Seventeen Trials on a Minibinder for a Restriction Enzyme Subunit

The target is the type I restriction endonuclease subunit S from Actinomycetota, possibly one domain of it: MVDYLDDYTYEGDYLLVAEDGENLRSRKNPIANAASGKFRVNNHAHVIAESEKCNLVFLRHLLNMTDISAYVTGSTQPKLSQSNLCAMKLPLPSMAEQNAIANVLSLFDRKIELNNQLNDYLLAA
The starting design is a minibinder of 64 residues: MEVEILANGKYVRIGDFYFRNKDYEPDEDAEDLERELKELSDRELFIFLLFRGFRLVTEEEVEE

Predicted starting complex, target first:
């Protein structure tokens, strides 16, 4: 697998975490987003692959609900460096716990996605 | 989901899941915990409890 930022450098399932921008402080939109399939990533996002210590679905929800302000630097241009991202002391329970929680949270995500698809259909009609 | 505070905040149940506060202090005010939990959506509950020091336990591990 090639981990480069070019035309389409990634294939598979990953988690993208914002590296910079006002959203790191405002949190108006999620800072961690799932990415699947074939894609490329610009230099404004960290790319995280699943590991033996971390379920990506769980981590996505964890990061999006976590106050990370202590790890964000810069006053006019907020940045979350790779070293600060790696230094985060997140409550990472056992993989069994992560998987159990992720399964529940995925059911909520699935219901929301189905409702959005239905709404899009009704609006197009 | 149904949310229940047990043993004055030492445990919290969310549906079929039970959580124990590993840092529970006998003088804690369960009223504050209850108020915070009421403001959260179902998906927020799990992550909130983890940050408050709660961890999953089985129903058999819940005392009282």
């Amino acid at each position: 697998m090639v981990d480069y930022l070019d035309d389409y450098t990634y294939e598979g399932d990953y988690l993208l975490v914002a590296e910079d921008g006002e959203n790191l402080r405002s949190r108006k939109n999620p800072i961690a987003n799932a990415a699947s399939g074939k894609f490329r990533v610009n230099n404004h996002a960290h790319v995280i692959a699943e590991s033996e210590k971390c379920n990506l679905v769980f981590l996505r929800h964890l990061l999006n609900m976590t106050d990370i302000s202590a790890y964000v630097t810069g006053s006019t241009q907020p940045k979350l460096s790779q070293s600060n991202l790696c230094a985060m002391k997140l409550p990472l329970p056992s993989m069994a716990e992560q998987n159990a929680i992720a399964n529940v949270l995925s059911l909520f995500d699935r219901k929301i996605e189905l409702n959005n698809q239905l709404n899009d259909y009704l609006l197009a009609a | 989901m149904e949310v229940e505070i047990l043993a004055n905040g030492k445990y919290v149940r969310i549906g079929d899941f039970y959580f124990r506060n590993k840092d529970y202090e006998p003088d804690e005010d369960a009223e504050d915990l209850e108020r915070e939990l009421k403001e959260l959506s179902d998906r927020e509950l799990f992550i909130f409890l983890l940050f408050r020091g709660f961890r999953l336990v089985t129903e058999e591990e819940v005392e009282e």
All structures and binding effects described here were computed from predicted structures; none was measured in a laboratory.

The first trial made two neighboring mutations in helix 2 of the binder, D42L and R43M. The double mutant is expected to be a weaker binder than the starting design, so the starting design remained the working design. Neither version gave a placement on the target that could be trusted, so there are no contacts to compare. What can be described is the chemistry: an acid and a base were both replaced by uncharged, oily side chains. The contacts do not explain why this lowered the prediction, and the two mutations cannot be separated.

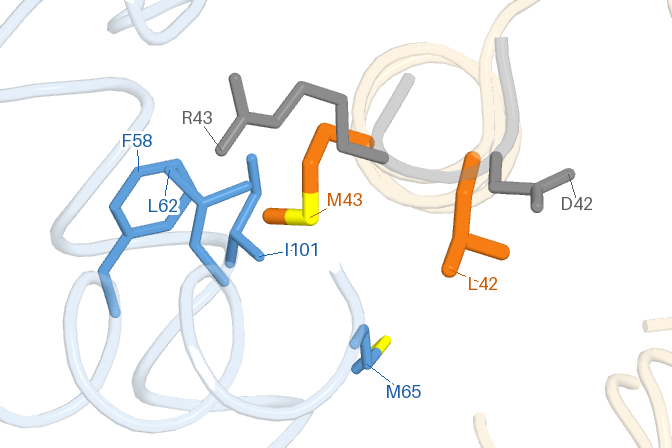
Close-up of the binder mutations R43M and D42L, with the old side chains in gray, the new ones in orange, and target residues F58, L62, M65 and I101 in blue. Only one of the repeated predictions is pictured each time, with dashes for its possible hydrogen bonds; some don't hold up in repeat predictions, and the text doesn't count them.

The second trial returned to the starting design and changed one of those helix 2 positions alone, R43D. It outperformed the starting design in silico by a wide margin and became the working design. The starting design had no reliable placement, but with D43 the model settled on one, in which D43 lay against F108 of the target. The mutation swapped a long, positive side chain for a short, negative one. The target carries two basic residues, R110 and K111, just after F108 in its sequence, so a negative charge probably suits this area better than a positive one.

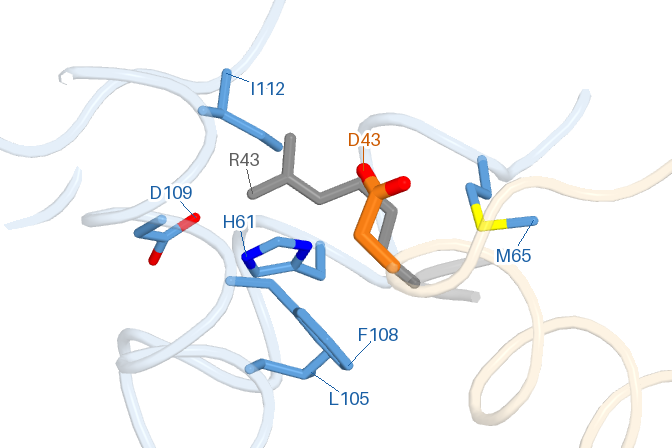
Close-up of the binder mutation R43D, with target residues H61, M65, L105, F108, D109 and I112.

The third trial combined E44K and F46Q, both in helix 2, with V57A in a loop near the end of the binder. Predicted binding was greatly reduced, and the working design stayed as it was. Before the change, E44 met M65 of the target, F46 lay against I101 and V104, and V57 had no steady contact. Afterward the binder no longer had a dependable placement. The likeliest weak point is F46Q, which put a polar side chain where an aromatic ring had faced two oily target residues, but the trial does not isolate it.

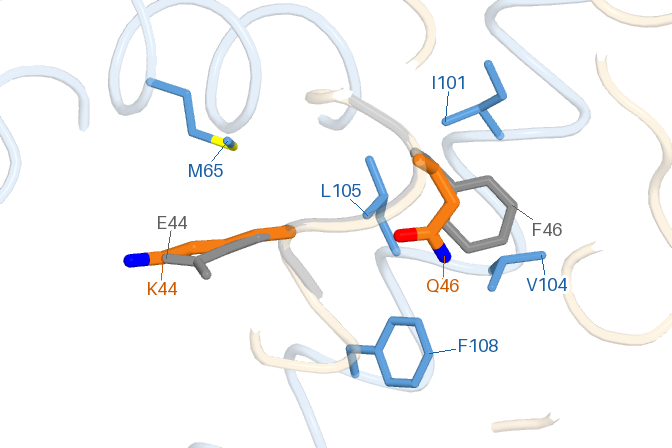
Close-up of the binder mutations F46Q and E44K, with target residues M65, I101, V104, L105 and F108.

The fourth trial made I47K and L50R in helix 2 and L56F in strand 4. The triple mutant is expected to be a far weaker binder, and it was not carried forward. In the working design, I47 sat among F58, H61, L62 and M65 of the target, while L50 touched F58, P93 and I101. The backbone of L56 made a hydrogen bond to the target's E97, and its side chain rested on E97 and I101. None of this could be confirmed in the mutant, whose placement was uncertain. Two positive charges had been brought to a largely oily surface, which is a plausible reason for the loss, though L56F may have contributed.

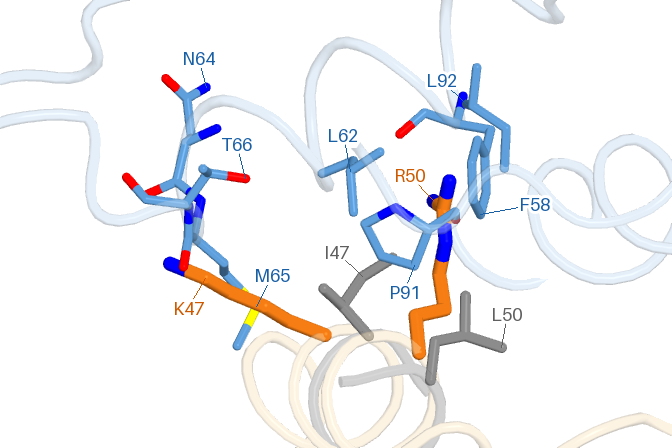
Close-up of the binder mutations I47K and L50R, with target residues F58, L62, N64, M65, T66, P91 and L92.

The fifth trial tested D43Y by itself, at the helix 2 position already changed once. It underperformed in silico by a large margin, so D43 was kept. The aspartate had been in contact with F108 of the target; with tyrosine, no placement was reliable. An aromatic residue might seem a natural partner for a phenylalanine, but this one is much bulkier than aspartate and lacks its charge, and either difference could account for the result.

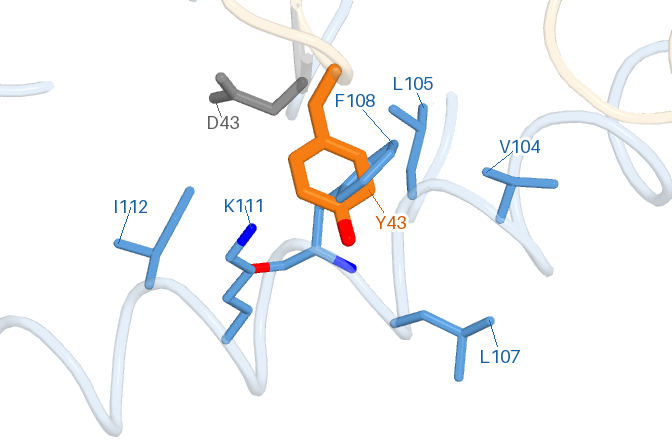
Close-up of the binder mutation D43Y, with target residues V104, L105, L107, F108, K111 and I112.

The sixth trial joined three mutations: M1R in the loop at the start of the chain, D42R in helix 2 and R55K in strand 4. The result was a large predicted loss, and the working design did not change. M1 and D42 had both been resting against the target's F108, and R55 had made only light contact with P91, P93 and E97. The mutant had no dependable placement. Two of the mutations added positive charge close to the part of the target that holds R110 and K111, so repulsion is a reasonable suspicion, but the three effects cannot be told apart.

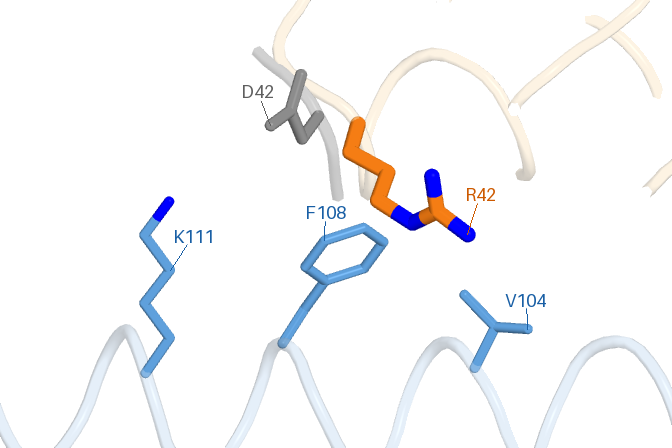
Close-up of the binder mutation D42R, with target residues V104, F108 and K111.

The seventh trial paired D42K with F46M, both in helix 2. Predicted binding was again much reduced, and neither mutation was kept. D42 had touched F108 of the target and F46 had covered I101 and V104; the mutant's placement was too uncertain to show what replaced those contacts. Methionine is oily but not aromatic, and lysine reverses the charge of aspartate. The charge reversal may have hurt, but the trial cannot say which mutation mattered more.

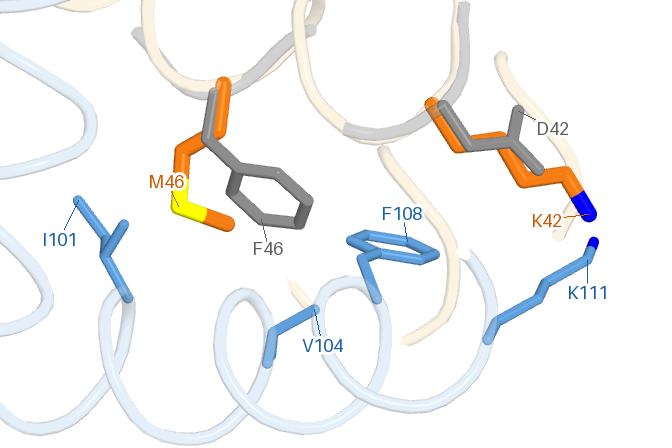
Close-up of the binder mutations F46M and D42K, with target residues I101, V104, F108 and K111.

The eighth trial made F19M in strand 3, I47A in helix 2 and L56F in strand 4. Predicted binding was essentially unchanged, and the working design was retained. The binder, however, sat differently on the target. F19 had only grazed I101, and M19 had no steady contact. A47 lightly touched V104 and F108, having lost the broad contact that I47 made with F58, H61, L62 and M65. F56 now lay against L62, M65, T66 and L105, and its backbone formed hydrogen bonds with the backbones of M65 and D67 in place of the one to E97. The new contacts of F56 may have offset the losses, but because the whole placement shifted, this says little about each position in the original one.

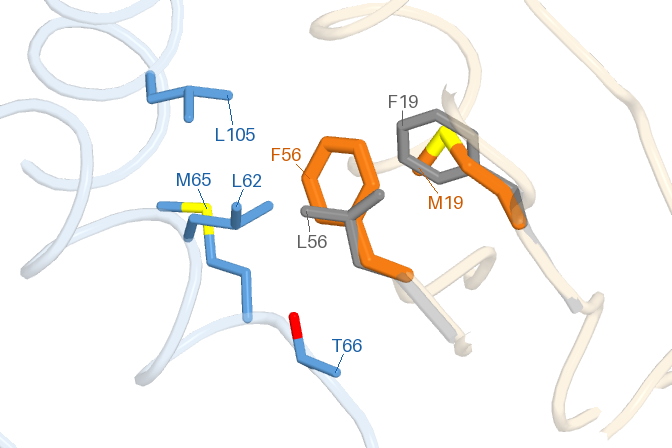
Close-up of the binder mutations L56F and F19M, with target residues L62, M65, T66 and L105.

The ninth trial combined F17R in strand 3 with D42Y in helix 2. The double mutant is expected to be a far weaker binder, and the working design stood. F17 had been in contact with V104 of the target, and D42 with F108. No reliable placement remained after the change. Arginine brought charge to an oily spot, and tyrosine removed an acid from the neighborhood of F108; either could have done the damage.

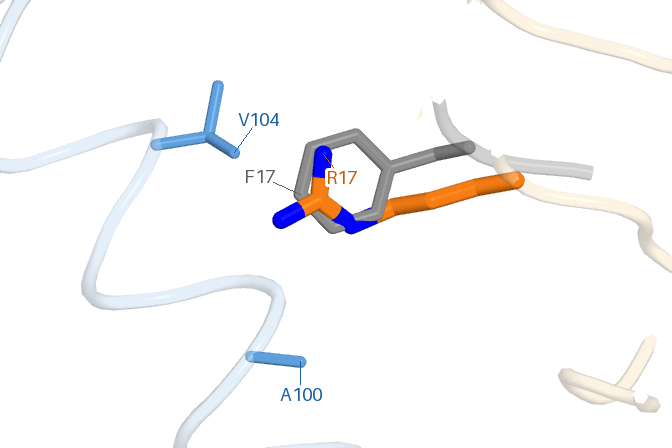
Close-up of the binder mutation F17R, with target residues A100 and V104.

The tenth trial came back to position 43 in helix 2 with a single mutation, D43L. It was predicted to bind far less well, and D43 stayed. The contact between D43 and the target's F108 gave way to an uncertain placement. Leucine is close to aspartate in size but has no charge, so this trial suggests that the negative charge itself matters here, and not only a compact shape.

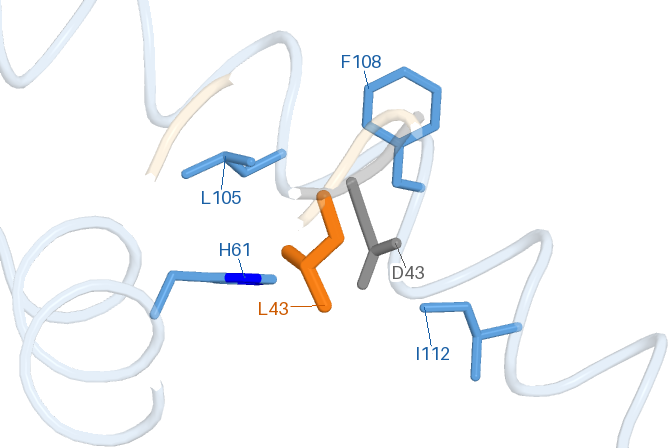
Close-up of the binder mutation D43L, with target residues H61, L105, F108 and I112.

The eleventh trial changed one helix 2 residue, F48Q. There was no real change in predicted binding, and the working design was kept. Both F48 and Q48 made only a slight contact with M65 of the target. Nearby, I47 gained L105 and lost H61, a small exchange. A position so near the edge of the contact probably has little influence, whether its side chain is aromatic or polar.

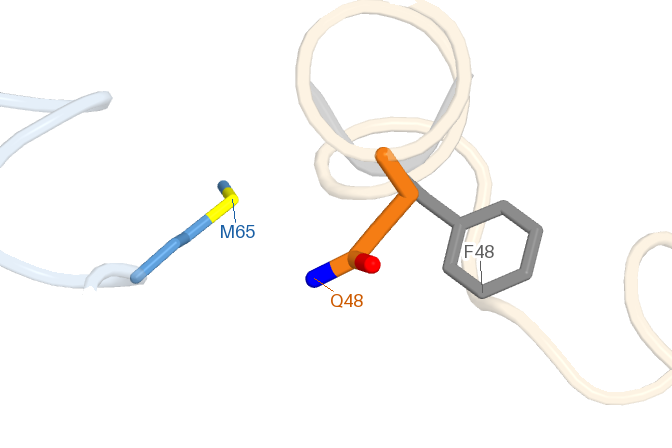
Close-up of the binder mutation F48Q, with target residue M65.

The twelfth trial made I47Q and F51L, both in helix 2. It brought a large predicted loss, and both original residues were kept. I47 had been surrounded by F58, H61, L62 and M65 of the target, and F51 had touched L62, T66 and P91. The mutant had no trustworthy placement. A polar glutamine in an oily setting is the more obvious suspect, since F51L kept the side chain oily, but the pair was tested only together.

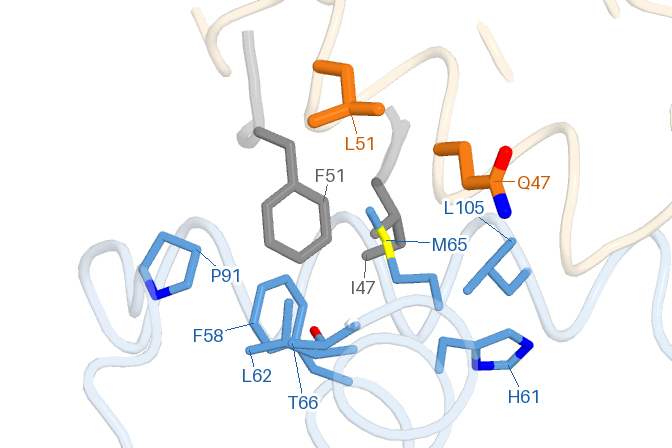
Close-up of the binder mutations I47Q and F51L, with target residues F58, H61, L62, M65, T66, P91 and L105.

The thirteenth trial joined E44K and F51I, again in helix 2. It outperformed the working design in silico and replaced it, so later trials carry K44 and I51. K44 kept the contact with M65 of the target that E44 had made. I51 still touched L62 and now reached M65, but no longer T66 or P91, and L50 lost its contact with P93. The list of contacts therefore did not grow, and it does not explain the gain. The smaller isoleucine may simply fit better than phenylalanine, though K44 may deserve some of the credit.

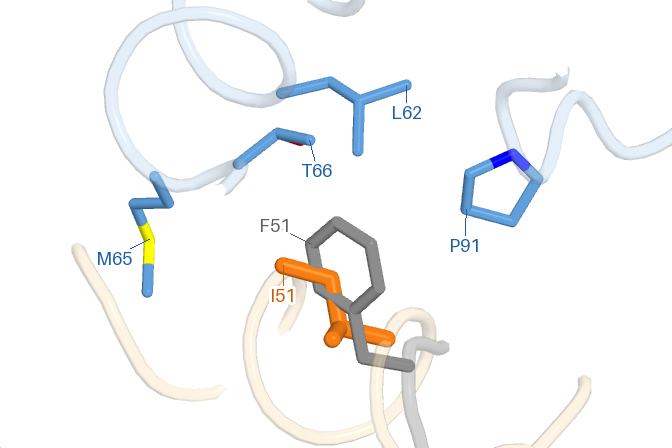
Close-up of the binder mutation F51I, with target residues L62, M65, T66 and P91.

The fourteenth trial made F19N in strand 3 and L50Y in helix 2. Predicted binding fell sharply, and neither mutation was carried forward. F19 had lightly touched the target's I101, and L50 had rested on F58 and I101. The mutant's placement was unreliable. Tyrosine is considerably larger than leucine and may have been too big for its site, but the loss of an oily ring at position 19 could also have contributed.

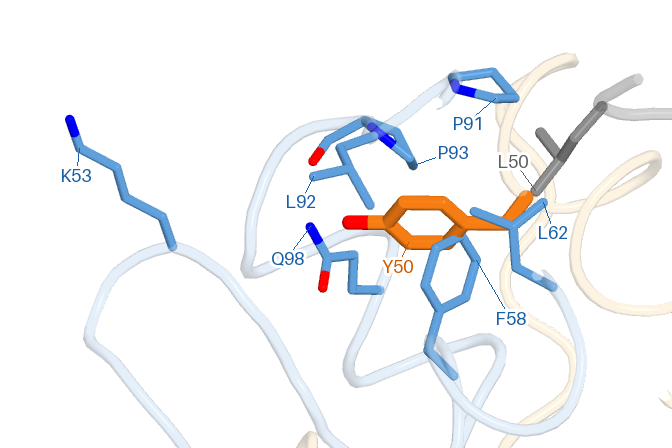
Close-up of the binder mutation L50Y, with target residues K53, F58, L62, P91, L92, P93 and Q98.

The fifteenth trial combined E28L in a loop with F46Y and L50V in helix 2. The triple mutant is expected to be a stronger binder, and it became the working design. Position 28 had no steady contact with the target before or after. Y46 held the same two target residues as F46, I101 and V104. V50 kept F58 and exchanged I101 for P91. Elsewhere, F19 settled more firmly on I101, and R55 gained contact with P93. These added contacts may account for the gain, but the trial does not show which mutation produced them.

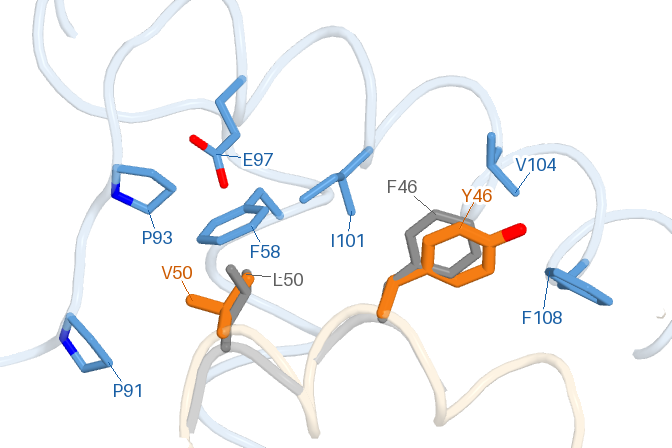
Close-up of the binder mutations L50V and F46Y, with target residues F58, P91, P93, E97, I101, V104 and F108.

The sixteenth trial made I51V in helix 2 with R55Y and L56K in strand 4. It was a large predicted loss, and the working design was unchanged. I51 had touched L62 and M65 of the target, R55 had met P93 and E97, and L56 had lain against E97 and I101 while its backbone made a hydrogen bond to E97. The mutant gave no dependable placement. R55Y removed a positive charge that had been beside the acidic E97, a likely cost, but not one that this trial isolates.

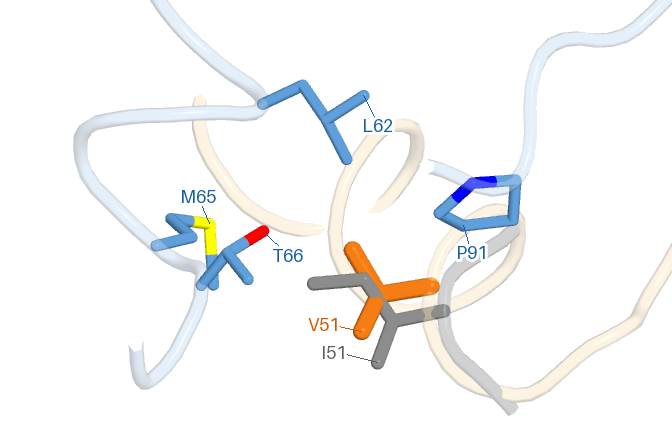
Close-up of the binder mutation I51V, with target residues L62, M65, T66 and P91.

The seventeenth trial tested V57T alone, in the loop after strand 4. Predicted binding was about the same, and V57 was kept. Neither residue had a steady contact with the target. Two neighboring contacts disappeared, R55 with P93 and L56 with I101, yet the prediction hardly moved. Position 57 probably matters little because it does not meet the target directly.

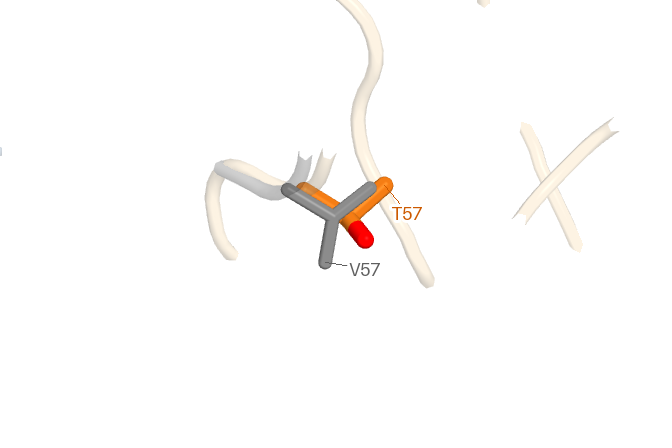
Close-up of the binder mutation V57T, with no target residue close enough to be drawn.

The overall best was the design from the fifteenth trial, predicted to bind far better than the starting design. It carries E28L, R43D, E44K, F46Y, L50V and F51I: MEVEILANGKYVRIGDFYFRNKDYEPDLDAEDLERELKELSDDKLYIFLVIRGFRLVTEEEVEE

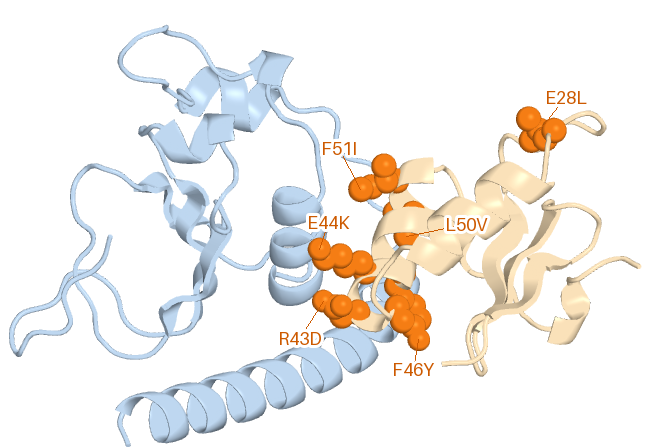
The whole final complex, with the target in pale blue, the binder in pale orange, and the side chains that differ from the start as orange spheres.

What does this target want from a binder? The predictions favor an oily face on helix 2, set against the target's own oily helices. Position 47 sits at its center, touching F58, H61, L62, M65 and L105, and isoleucine served well there; lysine and glutamine appeared only in designs that fell sharply. Position 46 favors an aromatic residue, phenylalanine or tyrosine, against I101 and V104. Positions 50 and 51 favor compact oily residues, here valine and isoleucine, although valine at 51 was in a losing combination and size alone does not settle the matter.

At the end of the helix near F108, the predictions favor acids. The evidence is firmest at position 43, where aspartate gave a large gain by itself and tyrosine and leucine each gave a large loss by themselves. Aspartate at 42 looks useful too, but its replacements were always tested with other mutations. Position 44 is more tolerant, since lysine was part of an improved design.

On the strands, F17 and F19 supply oily contacts to A100, V104 and I101, R55 lies beside P93 and E97, and L56 adds a backbone hydrogen bond to E97. These are sensible residues to keep, though none was tested alone. Positions 48 and 57 appear free to vary, at least to glutamine and threonine. The main things to avoid are charged or polar side chains in the oily center and the loss of the acid at position 43.